Scientist: The target is the transcriptional regulator MntR from Bacteroidota: MKNESSTVENYIKTIYSLCDKNGKTTVSAVAERLQNNPASVSNMVRRLHEKGLLENKSKLILSKEGNLLARQLIRKHRLWETFLVRVLNFKWEEVHDIAEQLEHVHSPLLTERLPVFLKYPKFDPHGDPIPDKKGNLPDLNAIPLTEAEVDQLYIFRSVATDKSDFLNYLNKKGLQLGQKWKVTEKEEFDGSVKLLIDENREVYFSETVAQNF

The starting design is a 71-residue minibinder: MRRLSERTRRKLARIARRYGLDPRAIDLFGPIDREDAEQLLRIFERVREERGSEPSSKGRFFVAVFEVLLE

In silico complex, binder last:
Amino acid sequence: MKNESSTVENYIKTIYSLCDKNGKTTVSAVAERLQNNPASVSNMVRRLHEKGLLENKSKLILSKEGNLLARQLIRKHRLWETFLVRVLNFKWEEVHDIAEQLEHVHSPLLTERLPVFLKYPKFDPHGDPIPDKKGNLPDLNAIPLTEAEVDQLYIFRSVATDKSDFLNYLNKKGLQLGQKWKVTEKEEFDGSVKLLIDENREVYFSETVAQNF
Amino acid sequence: MRRLSERTRRKLARIARRYGLDPRAIDLFGPIDREDAEQLLRIFERVREERGSEPSSKGRFFVAVFEVLLE
Repeated sequence: MKNESSTVENYIKTIYSLCDKNGKTTVSAVAERLQNNPASVSNMVRRLHEKGLLENKSKLILSKEGNLLARQLIRKHRLWETFLVRVLNFKWEEVHDIAEQLEHVHSPLLTERLPVFLKYPKFDPHGDPIPDKKGNLPDLNAIPLTEAEVDQLYIFRSVATDKSDFLNYLNKKGLQLGQKWKVTEKEEFDGSVKLLIDENREVYFSETVAQNF
Repeated sequence: MRRLSERTRRKLARIARRYGLDPRAIDLFGPIDREDAEQLLRIFERVREERGSEPSSKGRFFVAVFEVLLE
């Protein structure tokens, strides 16, 4: 795969993450996510198309090559997060920004050896699936917390966001992946959720917080 | 790809032990080329600086490892 700049790689990853079910997104959505002005985004979109990474620049549709690059960046990101937590004992709220930088390191040797060293992890420290070498994702087999049934037992498998403020909130509440979670109450009026954790203690989430699971 | 000298491997093994880490991590980084080692060093130096006053023994481990690899 051709080495691209970190700026190009960030755009490709952003377009990938923002695309809808038809593979489309907009210049304004990308500009908002990257906190960049639309003129700069339009300029980069043109360059991405010239590089063969977009197949359609008006709808921002990734080419086959652009899609593969995005999935390989996500793979590297999640492998590095796993390394930082498992091998270097970083906390799960500390690793996102480090992995954002590490994913741009163009070392075929590290890319090949890192998954071997980690024994081919399928999920990262946040519970996110790690794409394989071809970009395929393992099945998470999980549902959002807001869709969980009352009085059914679930396992906390992943979070929808890895922002450090949210993960620090979970740390303060003693919440971690692998715990047994049972929804004991859903409030229809405000969408709040009450949980029994490990058959031991109750925790309450507002609707806004619950949507991050 | 360059093989590590026995002297360099001993230095890296001592560093891993100092920080309480698996010395087999050396095998992951030992064959990387100088350009990649420099990039990794800059990343971890920046992370250490951005995290403020907390001296990260984890960040120090990486800096020590990559400085040895860049000699």

Where do they meet?

Colleague: On a mostly helical surface. Target W80, F83, L88, F90, I98, L102, L110 and L114 offer hydrophobic side chains, alongside polar E94, Q101, S107 and R113. The binder faces them with helices 2, 3 and 4 and nearby loops. All the structures and outcomes we discuss are computed predictions, not measurements.

Scientist: Take that design as the template, to be replaced whenever a mutant outranks it. What does M1Q+Q39F+R51Y do?

Colleague: Binder M1 touches target L109, Q39 touches V105, and R51 lies against E94, hydrogen-bonding to its backbone. The mutant ranks far lower. Its placement on the target is too uncertain to read contacts from, and no single edit can be blamed.

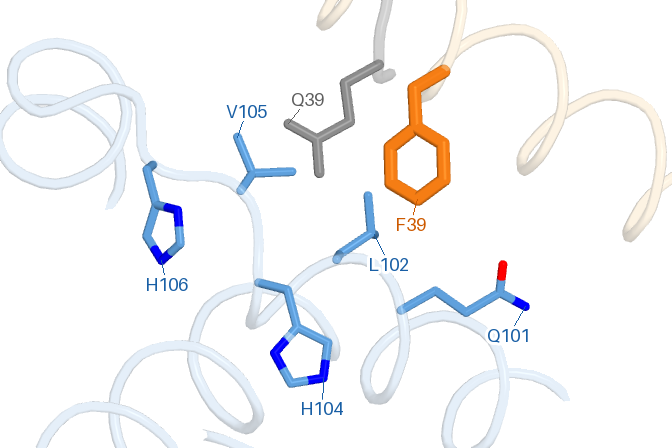
Q39F beside target Q101, L102 and V105, with the old side chain gray, the new one orange and target residues blue. These views use one predicted model apiece and draw its polar contacts as dashes; some don't hold up in repeat predictions, and the text doesn't count them.

Scientist: What about F62W?

Colleague: F62, in binder helix 4, rests against target F83 and L88. The ranking is about level, so the template stays. Tryptophan meets the same residues, suggesting that a larger ring fits but adds little.

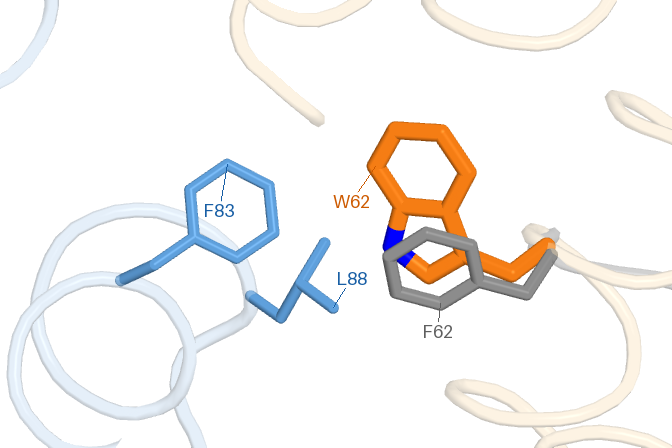
F62W with target F83 and L88.

Scientist: And L28E?

Colleague: L28, in binder helix 2, nestles among target F83, L110, R113 and L114. This mutant is far inferior by the score, and no reliable complex emerges. Burying a carboxylate among mostly hydrophobic neighbours probably costs more than pairing with R113 could repay.

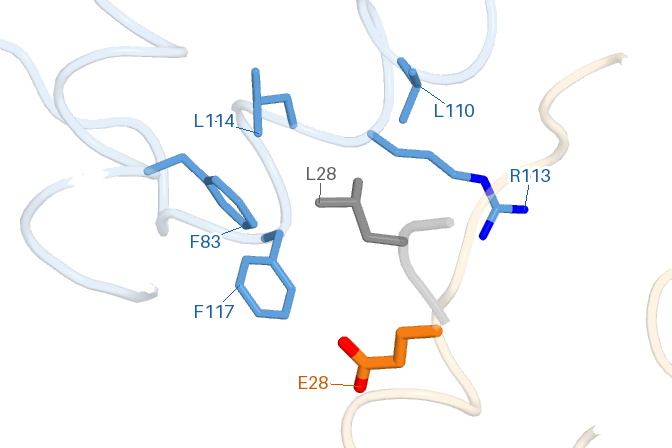
L28E laid onto the template's pose, among target F83, L110, R113 and L114.

Scientist: How does D27Q+F62Y compare?

Colleague: Binder D27, in helix 2, only grazes target R113, while F62 contacts F83 and L88. It ranks about the same and is not kept. Both new residues retain those partners. Elsewhere, binder L28 gains a backbone hydrogen bond to R113, while P31, F44 and R51 lose some packing. Position 62 seems tolerant of different aromatic rings.

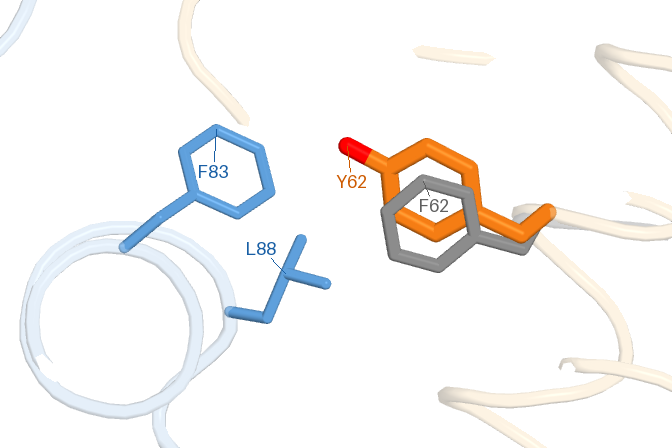
F62Y beside target F83 and L88.

Scientist: What happens with R51K?

Colleague: The arginine, in a binder loop, touches target E94 and hydrogen-bonds to its backbone. The rank is essentially unchanged, and the template keeps R51. Lysine makes no lasting target contact, so that hydrogen bond apparently contributes little.

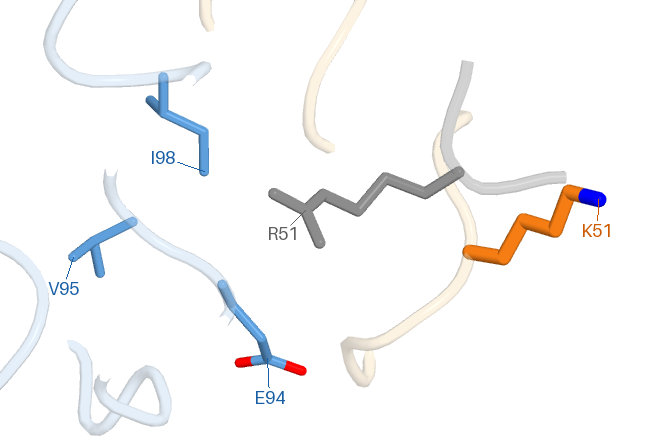
R51K near target E94, V95 and I98.

Scientist: And P55R?

Colleague: P55, in binder helix 4, has no consistent contact with the target. The mutant ranks higher and becomes the template. Arginine stretches along target F90, E94 and I98, hydrogen-bonds to the E94 backbone and forms a salt bridge with D97. The backbones of binder L28 and P31 also gain hydrogen bonds to target R113. Covering more surface plausibly helps, even though binder E50 now sits near the like-charged D97. Removing a proline from the helix may contribute too.

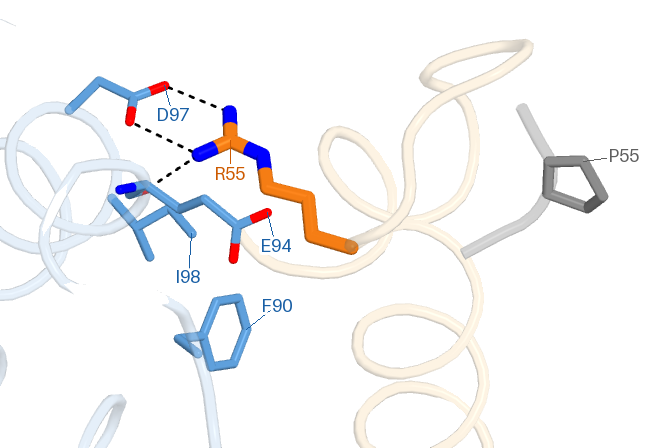
P55R with target F90, E94, D97 and I98, the old binder laid onto the new pose.

Scientist: What does F44S do?

Colleague: From binder helix 3, F44 reaches target L84, I98 and L102. Serine is inferior by the score, so phenylalanine stays. The small polar side chain finds no regular partner, probably leaving that hydrophobic patch poorly filled.

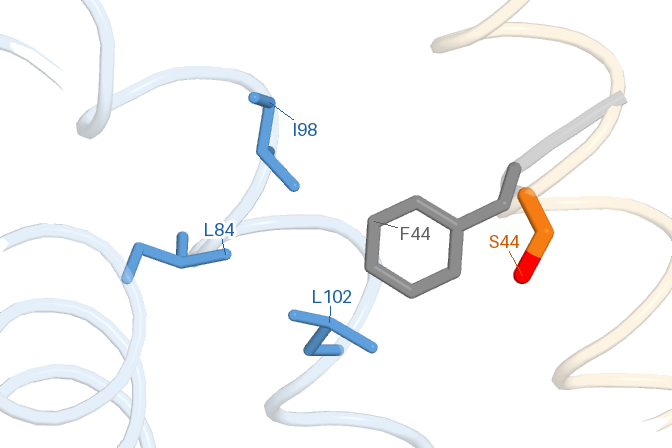
F44S facing target L84, I98 and L102.

Scientist: How about L28A+R55I?

Colleague: Binder L28 occupies the pocket formed by target F83, L110, R113 and L114, and R55 engages F90, E94, D97 and I98. The pair ranks far lower. A28 touches only target F117, and I55 only E94. Both patches lose coverage, which likely explains the drop, though I cannot divide it between the edits.

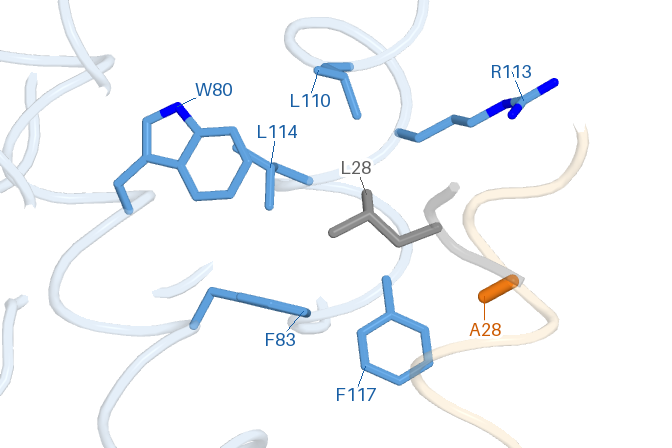
L28A among target F83, L110, L114 and F117.

Scientist: And L21I?

Colleague: L21 sits in a binder loop against target L88. The mutant is superior by the score and takes over as the template. Isoleucine touches that same leucine, so the contacts do not explain the gain.

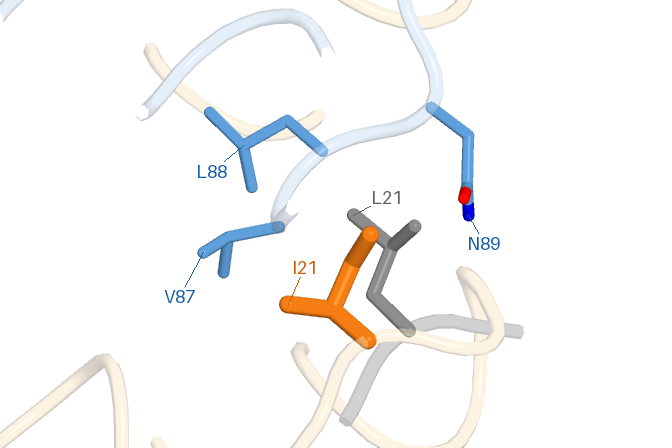
L21I near target V87, L88 and N89.

Scientist: What comes of A25V+K58I?

Colleague: A25, in binder helix 2, brushes target V87 and F117. K58, in helix 4, contacts target N89 and F90, with a hydrogen bond to the N89 backbone and a salt bridge to E94. This mutant ranks higher, and both edits enter the template. V25 lightly touches F83 as well, while I58 lies against L88 and F90. Binder R24 and L28 gain contact with target F117, although I21 and F44 lose some packing. Hydrophobic contact may suit the L88 and F90 patch better than lysine's polar bonds, but neither edit is seen alone.

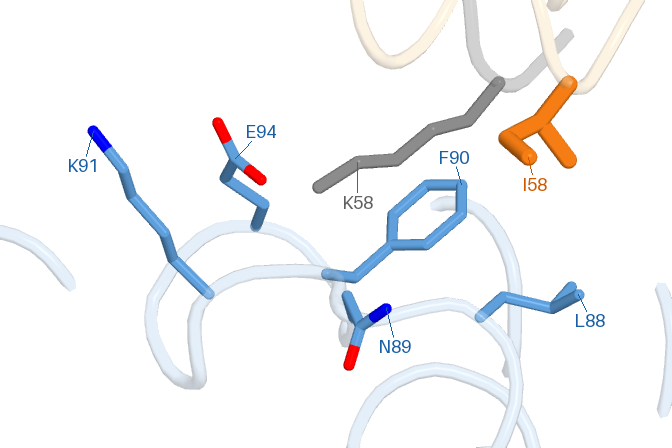
K58I with target L88, N89, F90 and E94.

Scientist: Where does R24F+L40I land?

Colleague: Binder R24, in helix 2, leans on target F117, and L40, in helix 3, on V105. It ranks lower, leaving the template as it is. F24 only skims F117, whereas I40 keeps V105 and adds L102. An aromatic ring near another need not pack well with it, but with contacts also gained elsewhere, the cause of the drop is unclear.

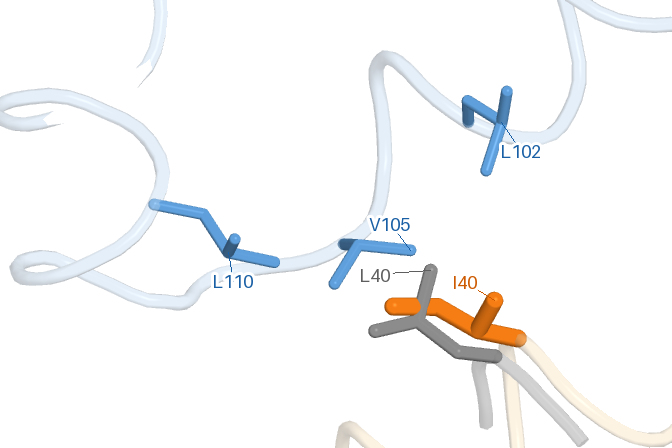
L40I beside target L102, V105 and L110.

Scientist: What about I21W+L28I+I32E?

Colleague: In the template, I21 is just within reach of target L88, L28 fills its pocket, and loop residue I32 covers target L110. By the score, the mutant is far inferior. W21 settles against L88, but I28 retains only F83 and F117, and E32 shifts to L109. Binder F29 also loses target W80 and F83. A beta-branched side chain at 28 and a charge at 32 could each disturb this hydrophobic cluster, and the bulky tryptophan cannot be cleared either.

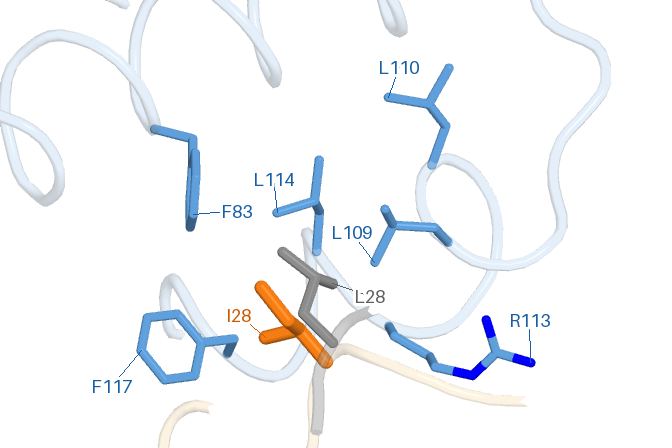
L28I among target F83, L110, R113, L114 and F117.

Scientist: And F66M?

Colleague: F66, in binder helix 4, has no persistent partner on the target. The mutant ranks lower and is set aside. Methionine has no such partner either. Elsewhere, binder L40 loses target V105, while D36 gains a hydrogen bond to S107. The effect may be indirect, perhaps through the binder's own packing.

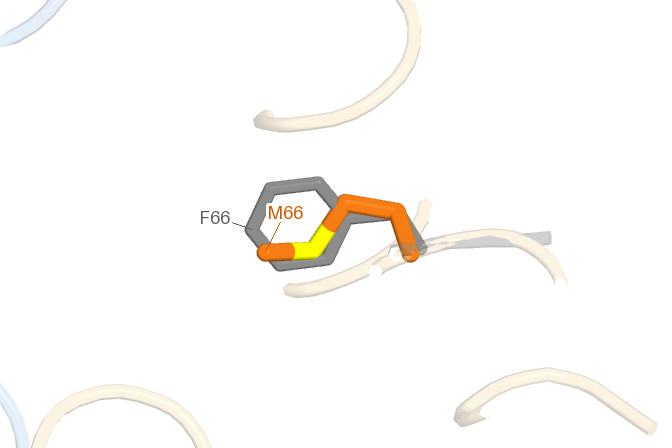
F66M, with no target residue close enough to be drawn.

Scientist: How does P31G+R51M+R55A fare?

Colleague: The backbone of binder loop residue P31 hydrogen-bonds to target R113, and R51 now makes no stable contact. R55 spans target F90, E94 and I98 and pairs with D97. The combination is superior by the score and becomes the template. M51 takes over F90, E94 and I98, while A55 keeps F90, which binder V47 also reaches. G31 hardly meets the target, grazing L109, but binder G30 supplies a backbone hydrogen bond to R113. The salt bridge disappears, as does the close approach of binder E50 to D97. Alanine may make room for methionine to cover the hydrophobic patch, though the credit belongs to the edits as a group.

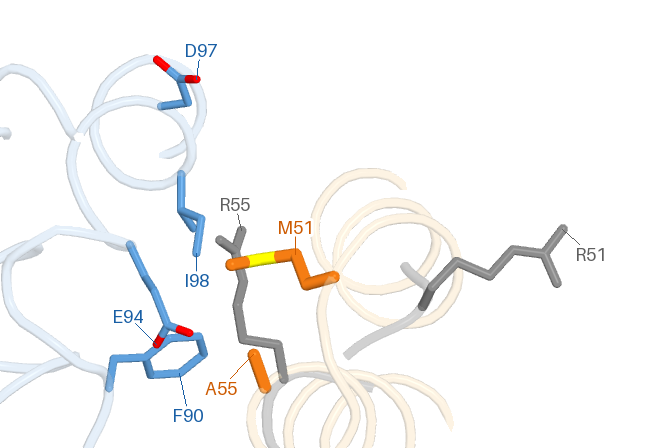
R55A and R51M with target F90, E94, D97 and I98.

Scientist: And I21M+L28F+D36S?

Colleague: Binder I21 contacts target L88, L28 sits in its pocket, and D36, in helix 3, touches V105 and S107. The mutant ranks roughly level, so the template stands. F28 keeps leucine's partners and adds target W80, S36 hydrogen-bonds to the H106 backbone, and M21 only brushes L88. Binder F29 regains target F83, while L40, F44 and F62 lose some packing. The pocket appears to accept phenylalanine, though gains and losses may be cancelling.

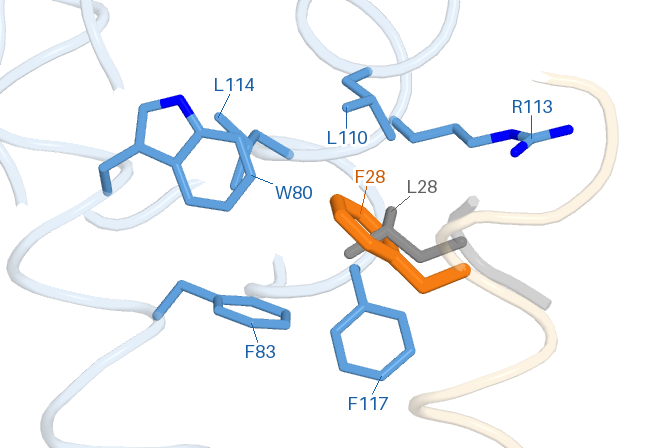
L28F among target W80, F83, L110, R113, L114 and F117.

Scientist: Which design is best overall?

Colleague: The one carrying L21I+A25V+P31G+R51M+P55A+K58I relative to the start. It ranks far higher than the starting design, and its interface is predicted with confidence. Its sequence is: MRRLSERTRRKLARIARRYGIDPRVIDLFGGIDREDAEQLLRIFERVREEMGSEASSIGRFFVAVFEVLLE

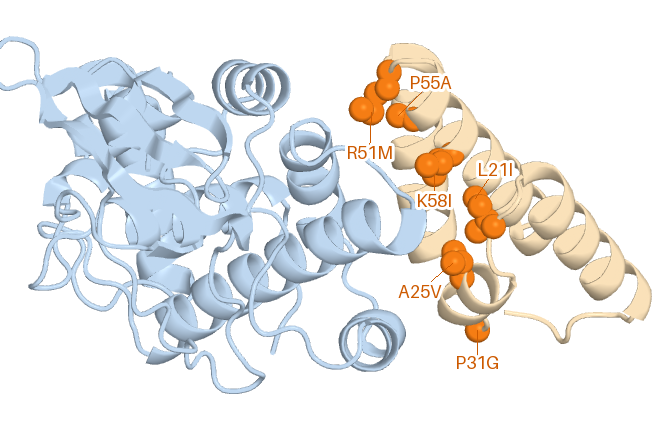
The whole final complex, with the target pale blue, the binder pale orange and side chains that differ from the start as orange spheres.

Scientist: So what does this target want from a binder?

Colleague: The predictions favor broad hydrophobic coverage. Binder position 28 needs a sizeable nonpolar side chain, leucine or possibly phenylalanine, among target F83, L110, L114 and F117. Binder F29 and I32 extend that cluster, and nearby backbone groups hydrogen-bond to target R113. Position 44 favors phenylalanine over serine beside target L102. Near target L88, isoleucine suits position 21, and several aromatics appear acceptable at 62.

Around target F90 and I98, the favored arrangement combines binder M51, a small A55 and I58, though each arrives with other edits. A long side chain from either 51 or 55 can cover that patch, and the salt bridges to target E94 and D97 seem dispensable when nonpolar packing replaces them.

The predictions argue against a negative charge at 28, a small polar residue at 44 and methionine in place of F66. Alanine or isoleucine at 28 and glutamate at 32 also look risky, although that evidence comes only from combined edits.